# Antibody variants against a Pseudochrobactrum DUF5666 protein

The target is a DUF5666 domain-containing protein from Pseudochrobactrum: MFSSTGFTQTAESDYQGPVVTSCKTIGTLAAEWDKTSEQWPEITLQAKVKAVHEANPIAVTELCPNQRLQVICLEYDNSALKAGDHVEVSGMLTNSFKGGVVIDPCSTRLQQD

Starting Fv, numbered sequentially along its heavy (H:) and light (L:) chains: VH: QVQLVQSGAEVKKPGASVKVSCKASGYIFTRYQINWMRQAPGQGLEWMGWIIPSNGKTKYADKFQGRVTFTLDTSISTAYMELSRLRSDDTAVYYCARAHRIELPALAYWGQGTLVTVSS VL: DVVMTQSPLSLPVTLGQPASISCRSSQSLLNMFGESALHWYLQKPGQSPQLLIYKASNRFSGVPDRFSGSGSGTDFTLKISRVEAEDVGVYYCMQSLQYPLTFGQGTKLEIK

Co-folded model of the target and the binder:
């Protein structure tokens, strides 16, 4: 823990940019983070869509089909996605979902092959 | 911490328009949708719709479709609600609010409200 | 649209006594994770609504532990174990399972 005395204002920024992770490593990242904080890490990863579920008002996208750990993306609109799509994913990692990890809020961008 | 500050009260005549602002602070503005509600005097709360600051997408409750427009100025972390062709039954306090999380949006942070009075 | 029905609409209570407010939805509020999209608010006189309970039973930050929520699916209850003067206002339930977001009619709690 650092006091702000003796530091420049730019040195005290909380924002470090997104943590790059993967389907294989996201669970380890989530397990190591203190879940009591609203400042969960911003992450980015490349992933394949496992399934899409329409929910009102929240859209649910399952990612990482070859992993036992459930990886859930919560966003406001997943209507452009289907199972098998490759996506770049960004958002705030949480572990509030039992048996998996949740990215909430989540954003997806379709990747071109 | 999280704070939503709305513009001041307005008095309008039927047929006019009103634009209410909602300035956000204490969080990353583009991460969360802004919801708009209203409350007529002595009555319950009514959801009007939302806007997503990261992409500008909107959803309007059917009742307001065609009369309400949500806009943004992300450079000053501000959302706007404009209601046109005002009628006397549009007299209400208008609120902006942000969810706790996007999962099952529990509206956790509310602006102070903006009274809009529509009278002839 | 999901209709939210509160009971009672008027609730006079003696200071220090418990209070209970019921909320019923016209359809199940359970999501795919088994969580109920039902939230409770208090609107004190002259103020904006403030979140008390989210997802049926979770107390929001800073809310006193005399407030508790229970229920699942369609039937929900907000309880205040010992009513204090600051608890006066109108209580609303709200569902967020689907759009439009809808509120109950409100329950006005007054000290008698």
């Amino acid at each position: 823990m650092f006091s702000s005395t003796g530091f420049t204002q730019t040195a005290e920024s909380d924002y470090q940019g997104p943590v790059v992770t993967s389907c294989k490593t996201i669970g380890t990242l989530a397990a190591e983070w203190d879940k009591t904080s609203e400042q969960w890490p911003e992450i980015t990863l490349q992933a394949k869509v496992k399934a899409v579920h329409e929910a009102n008002p929240i859209a649910v996208t399952e990612l990482c089909p070859n992993q036992r750990l459930q990886v859930i993306c919560l966003e406001y609109d997943n209507s452009a996605l289907k199972a098998g799509d490759h996506v770049e994913v960004s958002g705030m990692l949480t572990n509030s979902f039992k048996g998996g990890v949740v990215i909430d809020p989540c954003s997806t961008r379709l990747q071109q092959d | 911490q999280v704070q939503l500050v709305q513009s001041g009260a307005e008095v309008k005549k039927p047929g006019a328009s009103v634009k209410v602002s909602c300035k956000a602070s204490g969080y990353i503005f583009t991460r969360y949708q802004i919801n708009w509600m209203r409350q007529a005097p002595g009555q319950g709360l009514e959801w009007m719709g939302w806007i997503i600051p990261s992409n500008g997408k909107t959803k309007y409750a059917d009742k307001f479709q065609g009369r309400v427009t949500f806009t943004l100025d992300t450079s000053i972390s501000t959302a706007y609600m404009e209601l046109s062709r005002l009628r006397s039954d549009d007299t209400a306090v208008y609120y902006c609010a942000r969810a706790h999380r996007i999962e099952l949006p529990a509206l956790a942070y509310w602006g102070q409200g903006t009274l809009v009075t529509v009278s002839s | 649209d999901v209709v939210m029905t509160q009971s009672p609409l008027s609730l006079p209570v003696t200071l220090g006594q418990p209070a209970s407010i019921s909320c019923r939805s016209s359809q199940s509020l359970l999501n795919m994770f088994g969580e109920s999209a039902l939230h409770w608010y208090l609107q004190k006189p002259g103020q904006s609504p403030q979140l008390l309970i989210y997802k049926a039973s979770n107390r929001f930050s800073g809310v006193p532990d005399r407030f508790s929520g229970s229920g699942s699916g369609t039937d929900f209850t907000l309880k205040i174990s010992r009513v204090e003067a600051e608890d006066v206002g109108v209580y609303y339930c709200m569902q967020s399972l689907q759009y439009p977001l809808t509120f109950g009619q409100g329950t006005k709690l007054e000290i008698k």

All structures and binding outcomes here are computed predictions, not laboratory measurements.

## The surface around target P57 and Y76

What happens with H:Q33->I + L:Y99->V, in CDR-H1 and CDR-L3?

Result: Predicted binding is essentially unchanged, and the starting design remains the template, the best so far. Isoleucine rests against target Y76 as glutamine does, while valine keeps target N56 but loses P57.

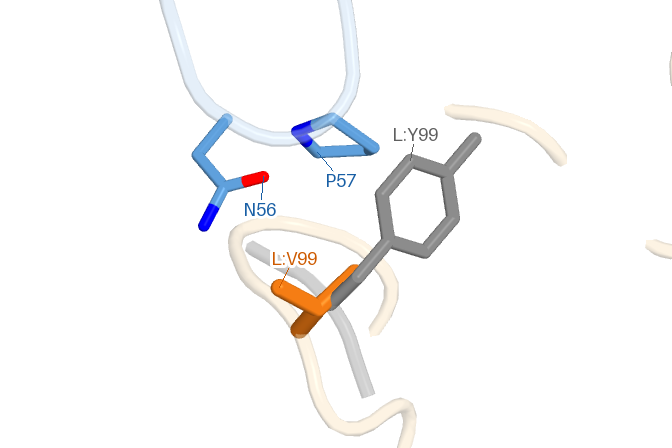
L:Y99->V beside target N56 and P57, with the old side chain gray, the new one orange and the target blue. These views use one predicted model apiece and draw its polar contacts as dashes; the discussion ignores those that don't recur across predictions.

What about L:Y99->L alone?

Result: This variant ranks higher and becomes the template. Leucine makes no steady target contact, but the pose shifts. H:W50 meets target P57, and H:Q33 and H:R101 gain hydrogen bonds to target Y76 and the D104 backbone, respectively. These may outweigh losing H:K57's salt bridge to target D77 and H:I102's contact with target L74.

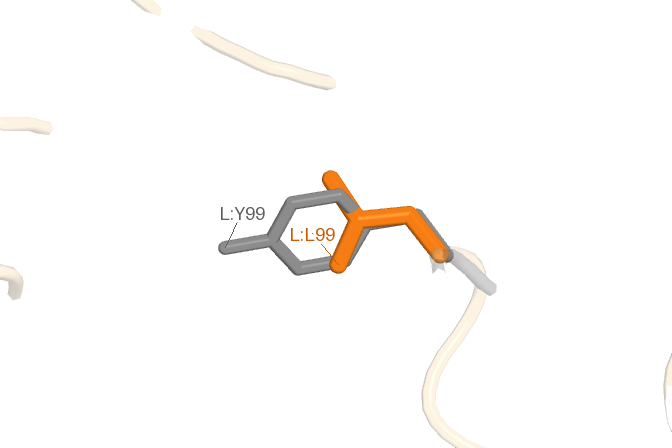
L:Y99->L, with the old binder laid onto the new pose.

## The heavy-chain loops over target Y76 and P105

How does H:Q33->A + H:I102->L, spanning CDR-H1 and CDR-H3, fare?

Result: Predicted binding is greatly improved, and both substitutions carry forward. Alanine gives up a side-chain hydrogen bond but stays against target Y76. Leucine keeps target I58, E75, Y76 and P105 and adds L74. The pose shifts again, bringing H:W50 onto target Y76, and H:N55 and H:K57 to target D77. A closer hydrophobic fit is plausible, though neither substitution can be credited alone.

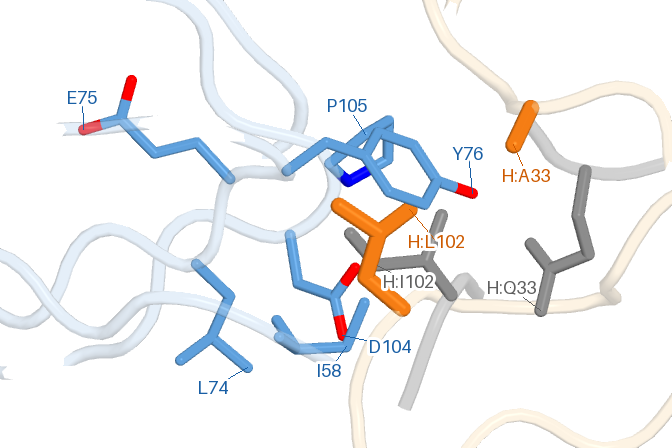
H:Q33->A + H:I102->L among target I58, L74, E75, Y76, D104 and P105.

What does H:Y32->L do in CDR-H1?

Result: The variant is a much poorer predicted binder. Tyrosine lies against target P105, whereas leucine only grazes it and Y76. Aromatic faces often pair well with proline rings, which may matter here.

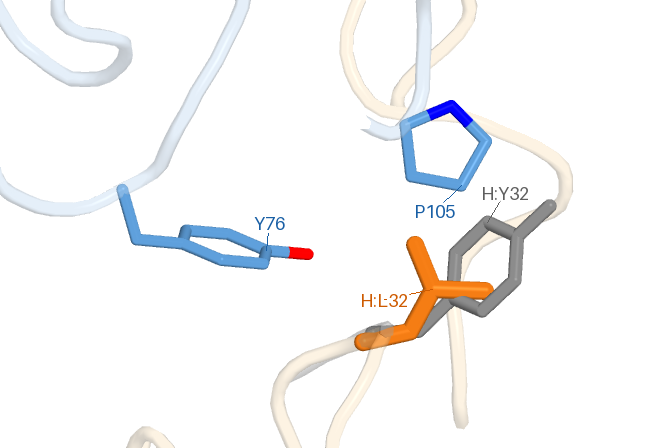
H:Y32->L near target Y76 and P105.

What follows from removing a CDR-H3 charge with H:E103->H?

Result: It ranks about level, so the template stays. Histidine keeps the contact with target L74 and the backbone hydrogen bond to D104. Removing the negative charge beside that aspartate brings no evident benefit.

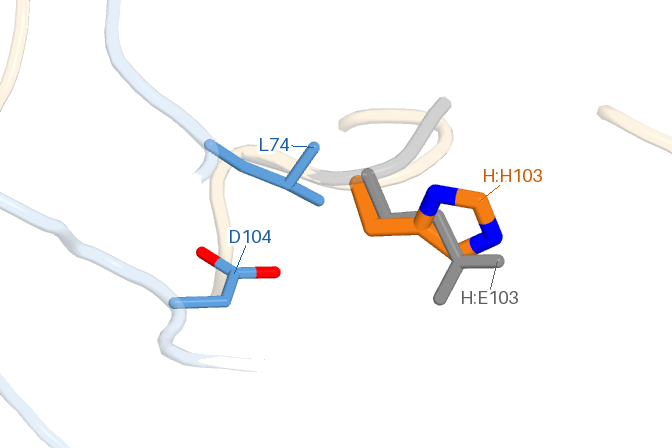
H:E103->H beside target L74 and D104.

Back in CDR-H1, how does H:Y32->I compare?

Result: Predicted affinity is far lower. Isoleucine still touches target P105, so the contacts alone do not explain the drop. Its branched shape, like leucine's, may substitute poorly for a flat ring.

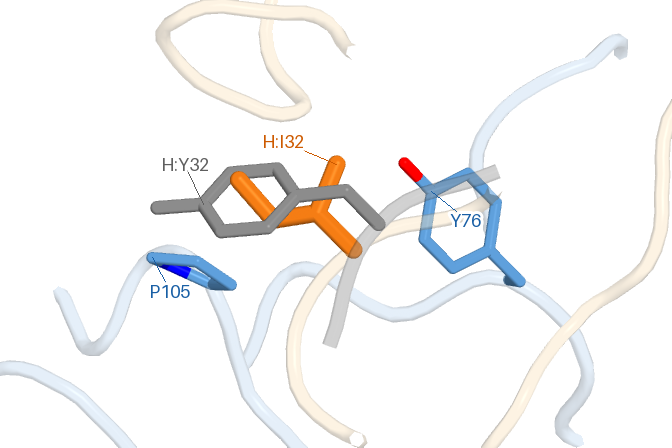
H:Y32->I near target Y76 and P105.

What comes of H:R31->N + H:I52->L, in CDR-H1 and CDR-H2?

Result: Predicted binding is sharply reduced. Asparagine loses arginine's salt bridge to target E42 and only brushes P105, while leucine preserves the contact with target Y76. New contacts between L:L99 and target N56 apparently cannot compensate.

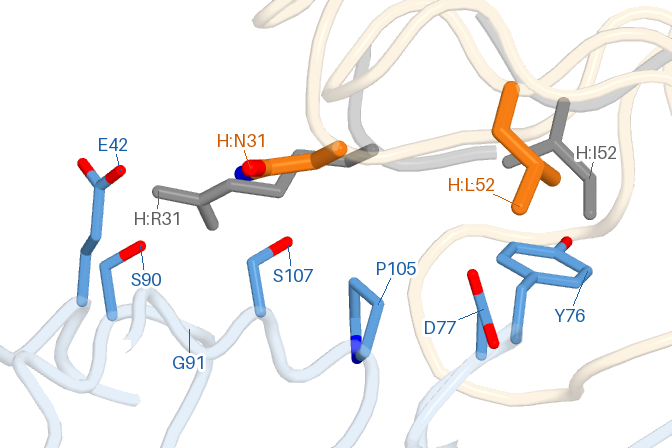
H:R31->N + H:I52->L among target residues including E42, Y76, D77, P105 and S107.

Where does H:L102->I + L:Q98->E, in the two CDR3 loops, rank?

Result: It ranks lower than the template. Isoleucine reaches the same target residues as leucine, and glutamate skims target P57 where glutamine skims both N56 and P57. Such similar contacts leave the cause unclear.

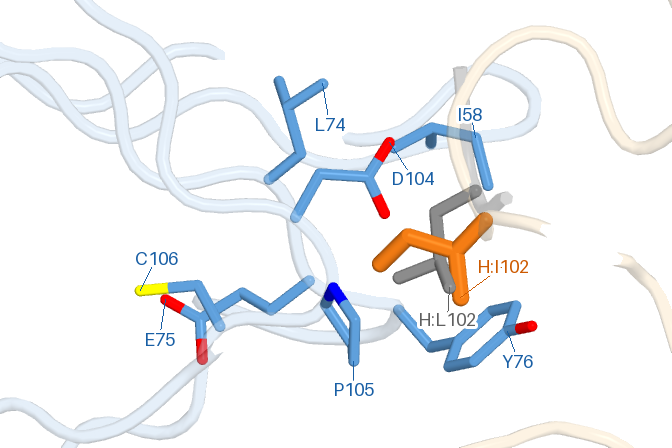
H:L102->I among target residues including I58, L74, Y76 and P105.

And H:I34->M + H:L102->I, which pairs that isoleucine with a CDR-H1 substitution?

Result: This is a far poorer predicted binder. Neither residue at H:34 steadily touches the target. Isoleucine loses target I58, although H:R101 gains a hydrogen bond to the target D104 backbone and L:M32 meets target V60. Both variants restoring isoleucine fall behind, suggesting that leucine fits better, but neither isolates it.

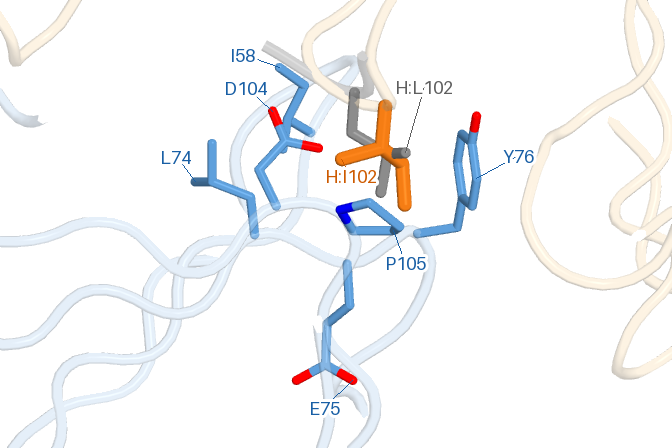
H:L102->I with target I58, L74, E75, Y76, D104 and P105.

What does H:I52->L do by itself?

Result: Predicted affinity is about the same, and the template stands. Either isomer sits against target Y76. This points to H:R31->N as the likelier cause of the earlier pair's decline.

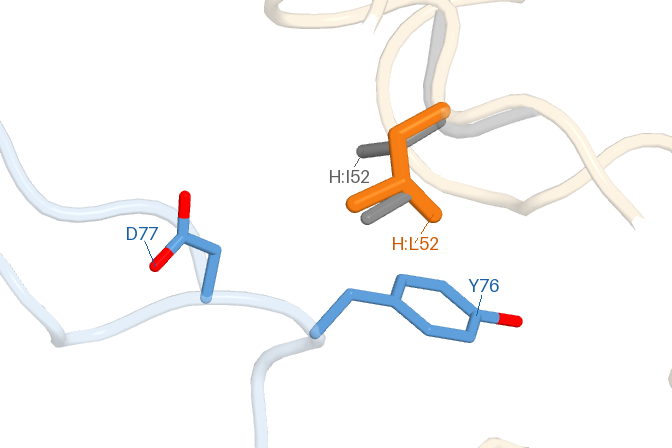
H:I52->L beside target Y76 and D77.

How about H:Y32->M + H:R101->L, in CDR-H1 and CDR-H3?

Result: Predicted binding is about unchanged, and neither is adopted. Methionine maintains contact with target P105, while leucine keeps target D104 but loses T94. Flexible, unbranched methionine may fit where leucine and isoleucine struggle, though the second substitution could mask a cost.

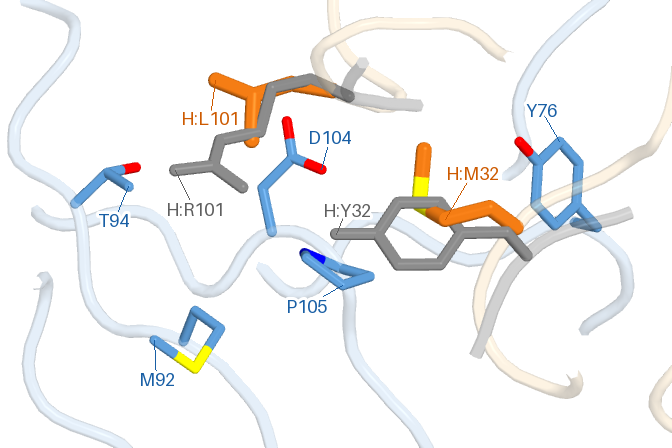
H:Y32->M + H:R101->L near target Y76, M92, T94, D104 and P105.

What if H:L102->G removes that CDR-H3 side chain?

Result: Predicted affinity is lower. Glycine retains only a faint touch on target D104, losing leucine's packing and its backbone hydrogen bond. The side chain probably both fills the hydrophobic patch and steadies the loop.

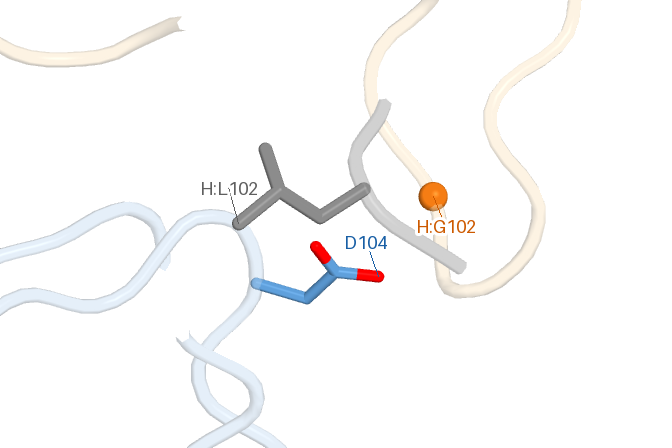
H:L102->G near target D104, with the old binder laid onto the new pose.

What is the effect of H:R31->S in CDR-H1?

Result: Predicted binding is reduced. Serine still meets target P105 but cannot form the salt bridge with E42. Together with the asparagine variant, this suggests that a long, positive side chain suits the position.

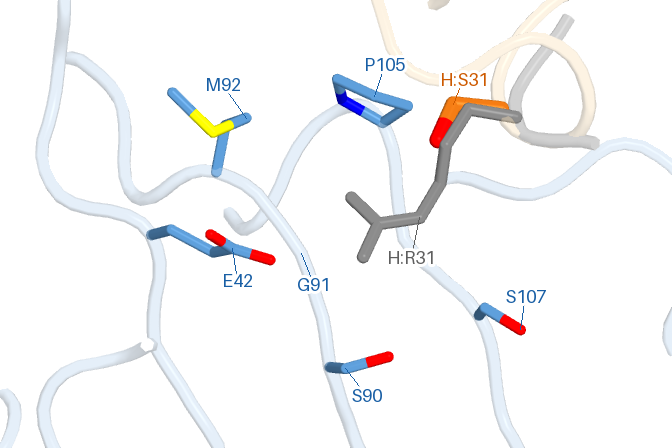
H:R31->S among target residues including E42, S90, P105 and S107.

## The interface edge and the CDR-H3 contact patch

What happens with H:P53->A + L:L101->F, in CDR-H2 and CDR-L3?

Result: The variant is a better predicted binder and becomes the template. Neither original residue steadily contacts the target, nor does alanine, and phenylalanine just reaches target P57. Elsewhere, H:R31 gains a hydrogen bond to target S107, while H:A33 loses its backbone bond to target Y76. The benefit may be indirect and cannot be assigned to either substitution.

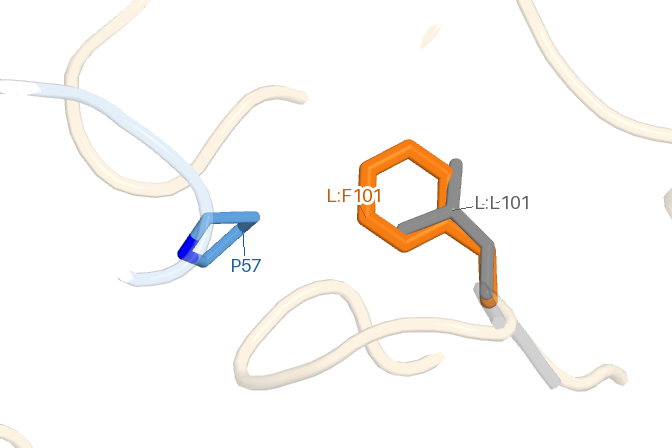
L:L101->F beside target P57.

How does an aromatic ring fare in CDR-H3, with H:L102->F?

Result: It ranks far lower. Phenylalanine touches the same target residues as leucine, while H:R31 loses its bond to target S107. The ring may be too bulky to sit well, though the contacts do not establish this.

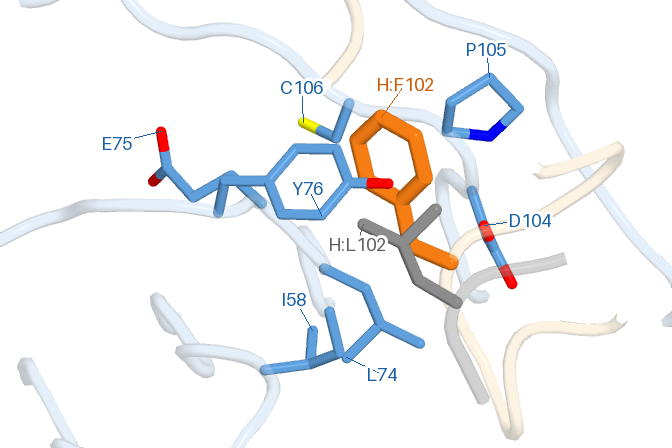
H:L102->F among target residues including I58, L74, Y76 and P105.

## The interface as a whole

The best design carries H:Q33->A + H:P53->A + H:I102->L + L:Y99->L + L:L101->F and is a far better predicted binder than the start: VH: QVQLVQSGAEVKKPGASVKVSCKASGYIFTRYAINWMRQAPGQGLEWMGWIIASNGKTKYADKFQGRVTFTLDTSISTAYMELSRLRSDDTAVYYCARAHRLELPALAYWGQGTLVTVSS VL: DVVMTQSPLSLPVTLGQPASISCRSSQSLLNMFGESALHWYLQKPGQSPQLLIYKASNRFSGVPDRFSGSGSGTDFTLKISRVEAEDVGVYYCMQSLQLPFTFGQGTKLEIK

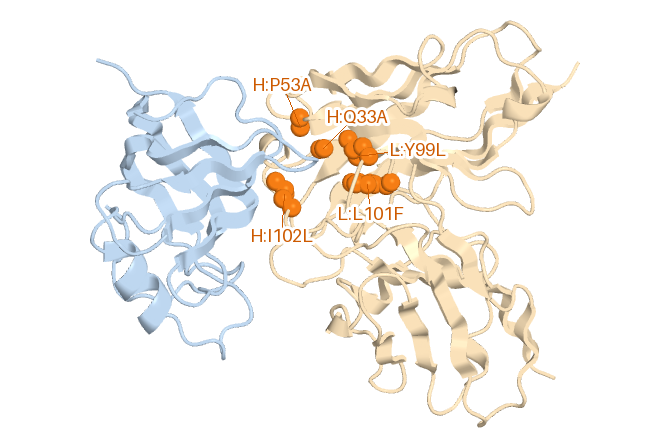
The final complex, with the target pale blue, the binder pale orange and side chains that differ from the start as orange spheres.

The predictions favor leucine at H:102, covering target I58, L74, E75, Y76 and P105, with CDR-H3 backbone hydrogen bonds to target D104. They favor arginine at H:31 for target E42, and tyrosine at H:32 against target P105, with methionine a possible alternative. H:A33, H:W50 and H:I52 give target Y76 nonpolar neighbors, while polar H:N55 and H:K57 engage target D77. Near target P57, leucine is preferred over tyrosine at L:99, and H:A53 with L:F101 is supported only as a pair.

The predictions argue against glycine, phenylalanine and probably isoleucine at H:102, leucine or isoleucine at H:32, and short neutral residues at H:31. On this surface, side-chain shape appears to matter even when the same target residues are touched.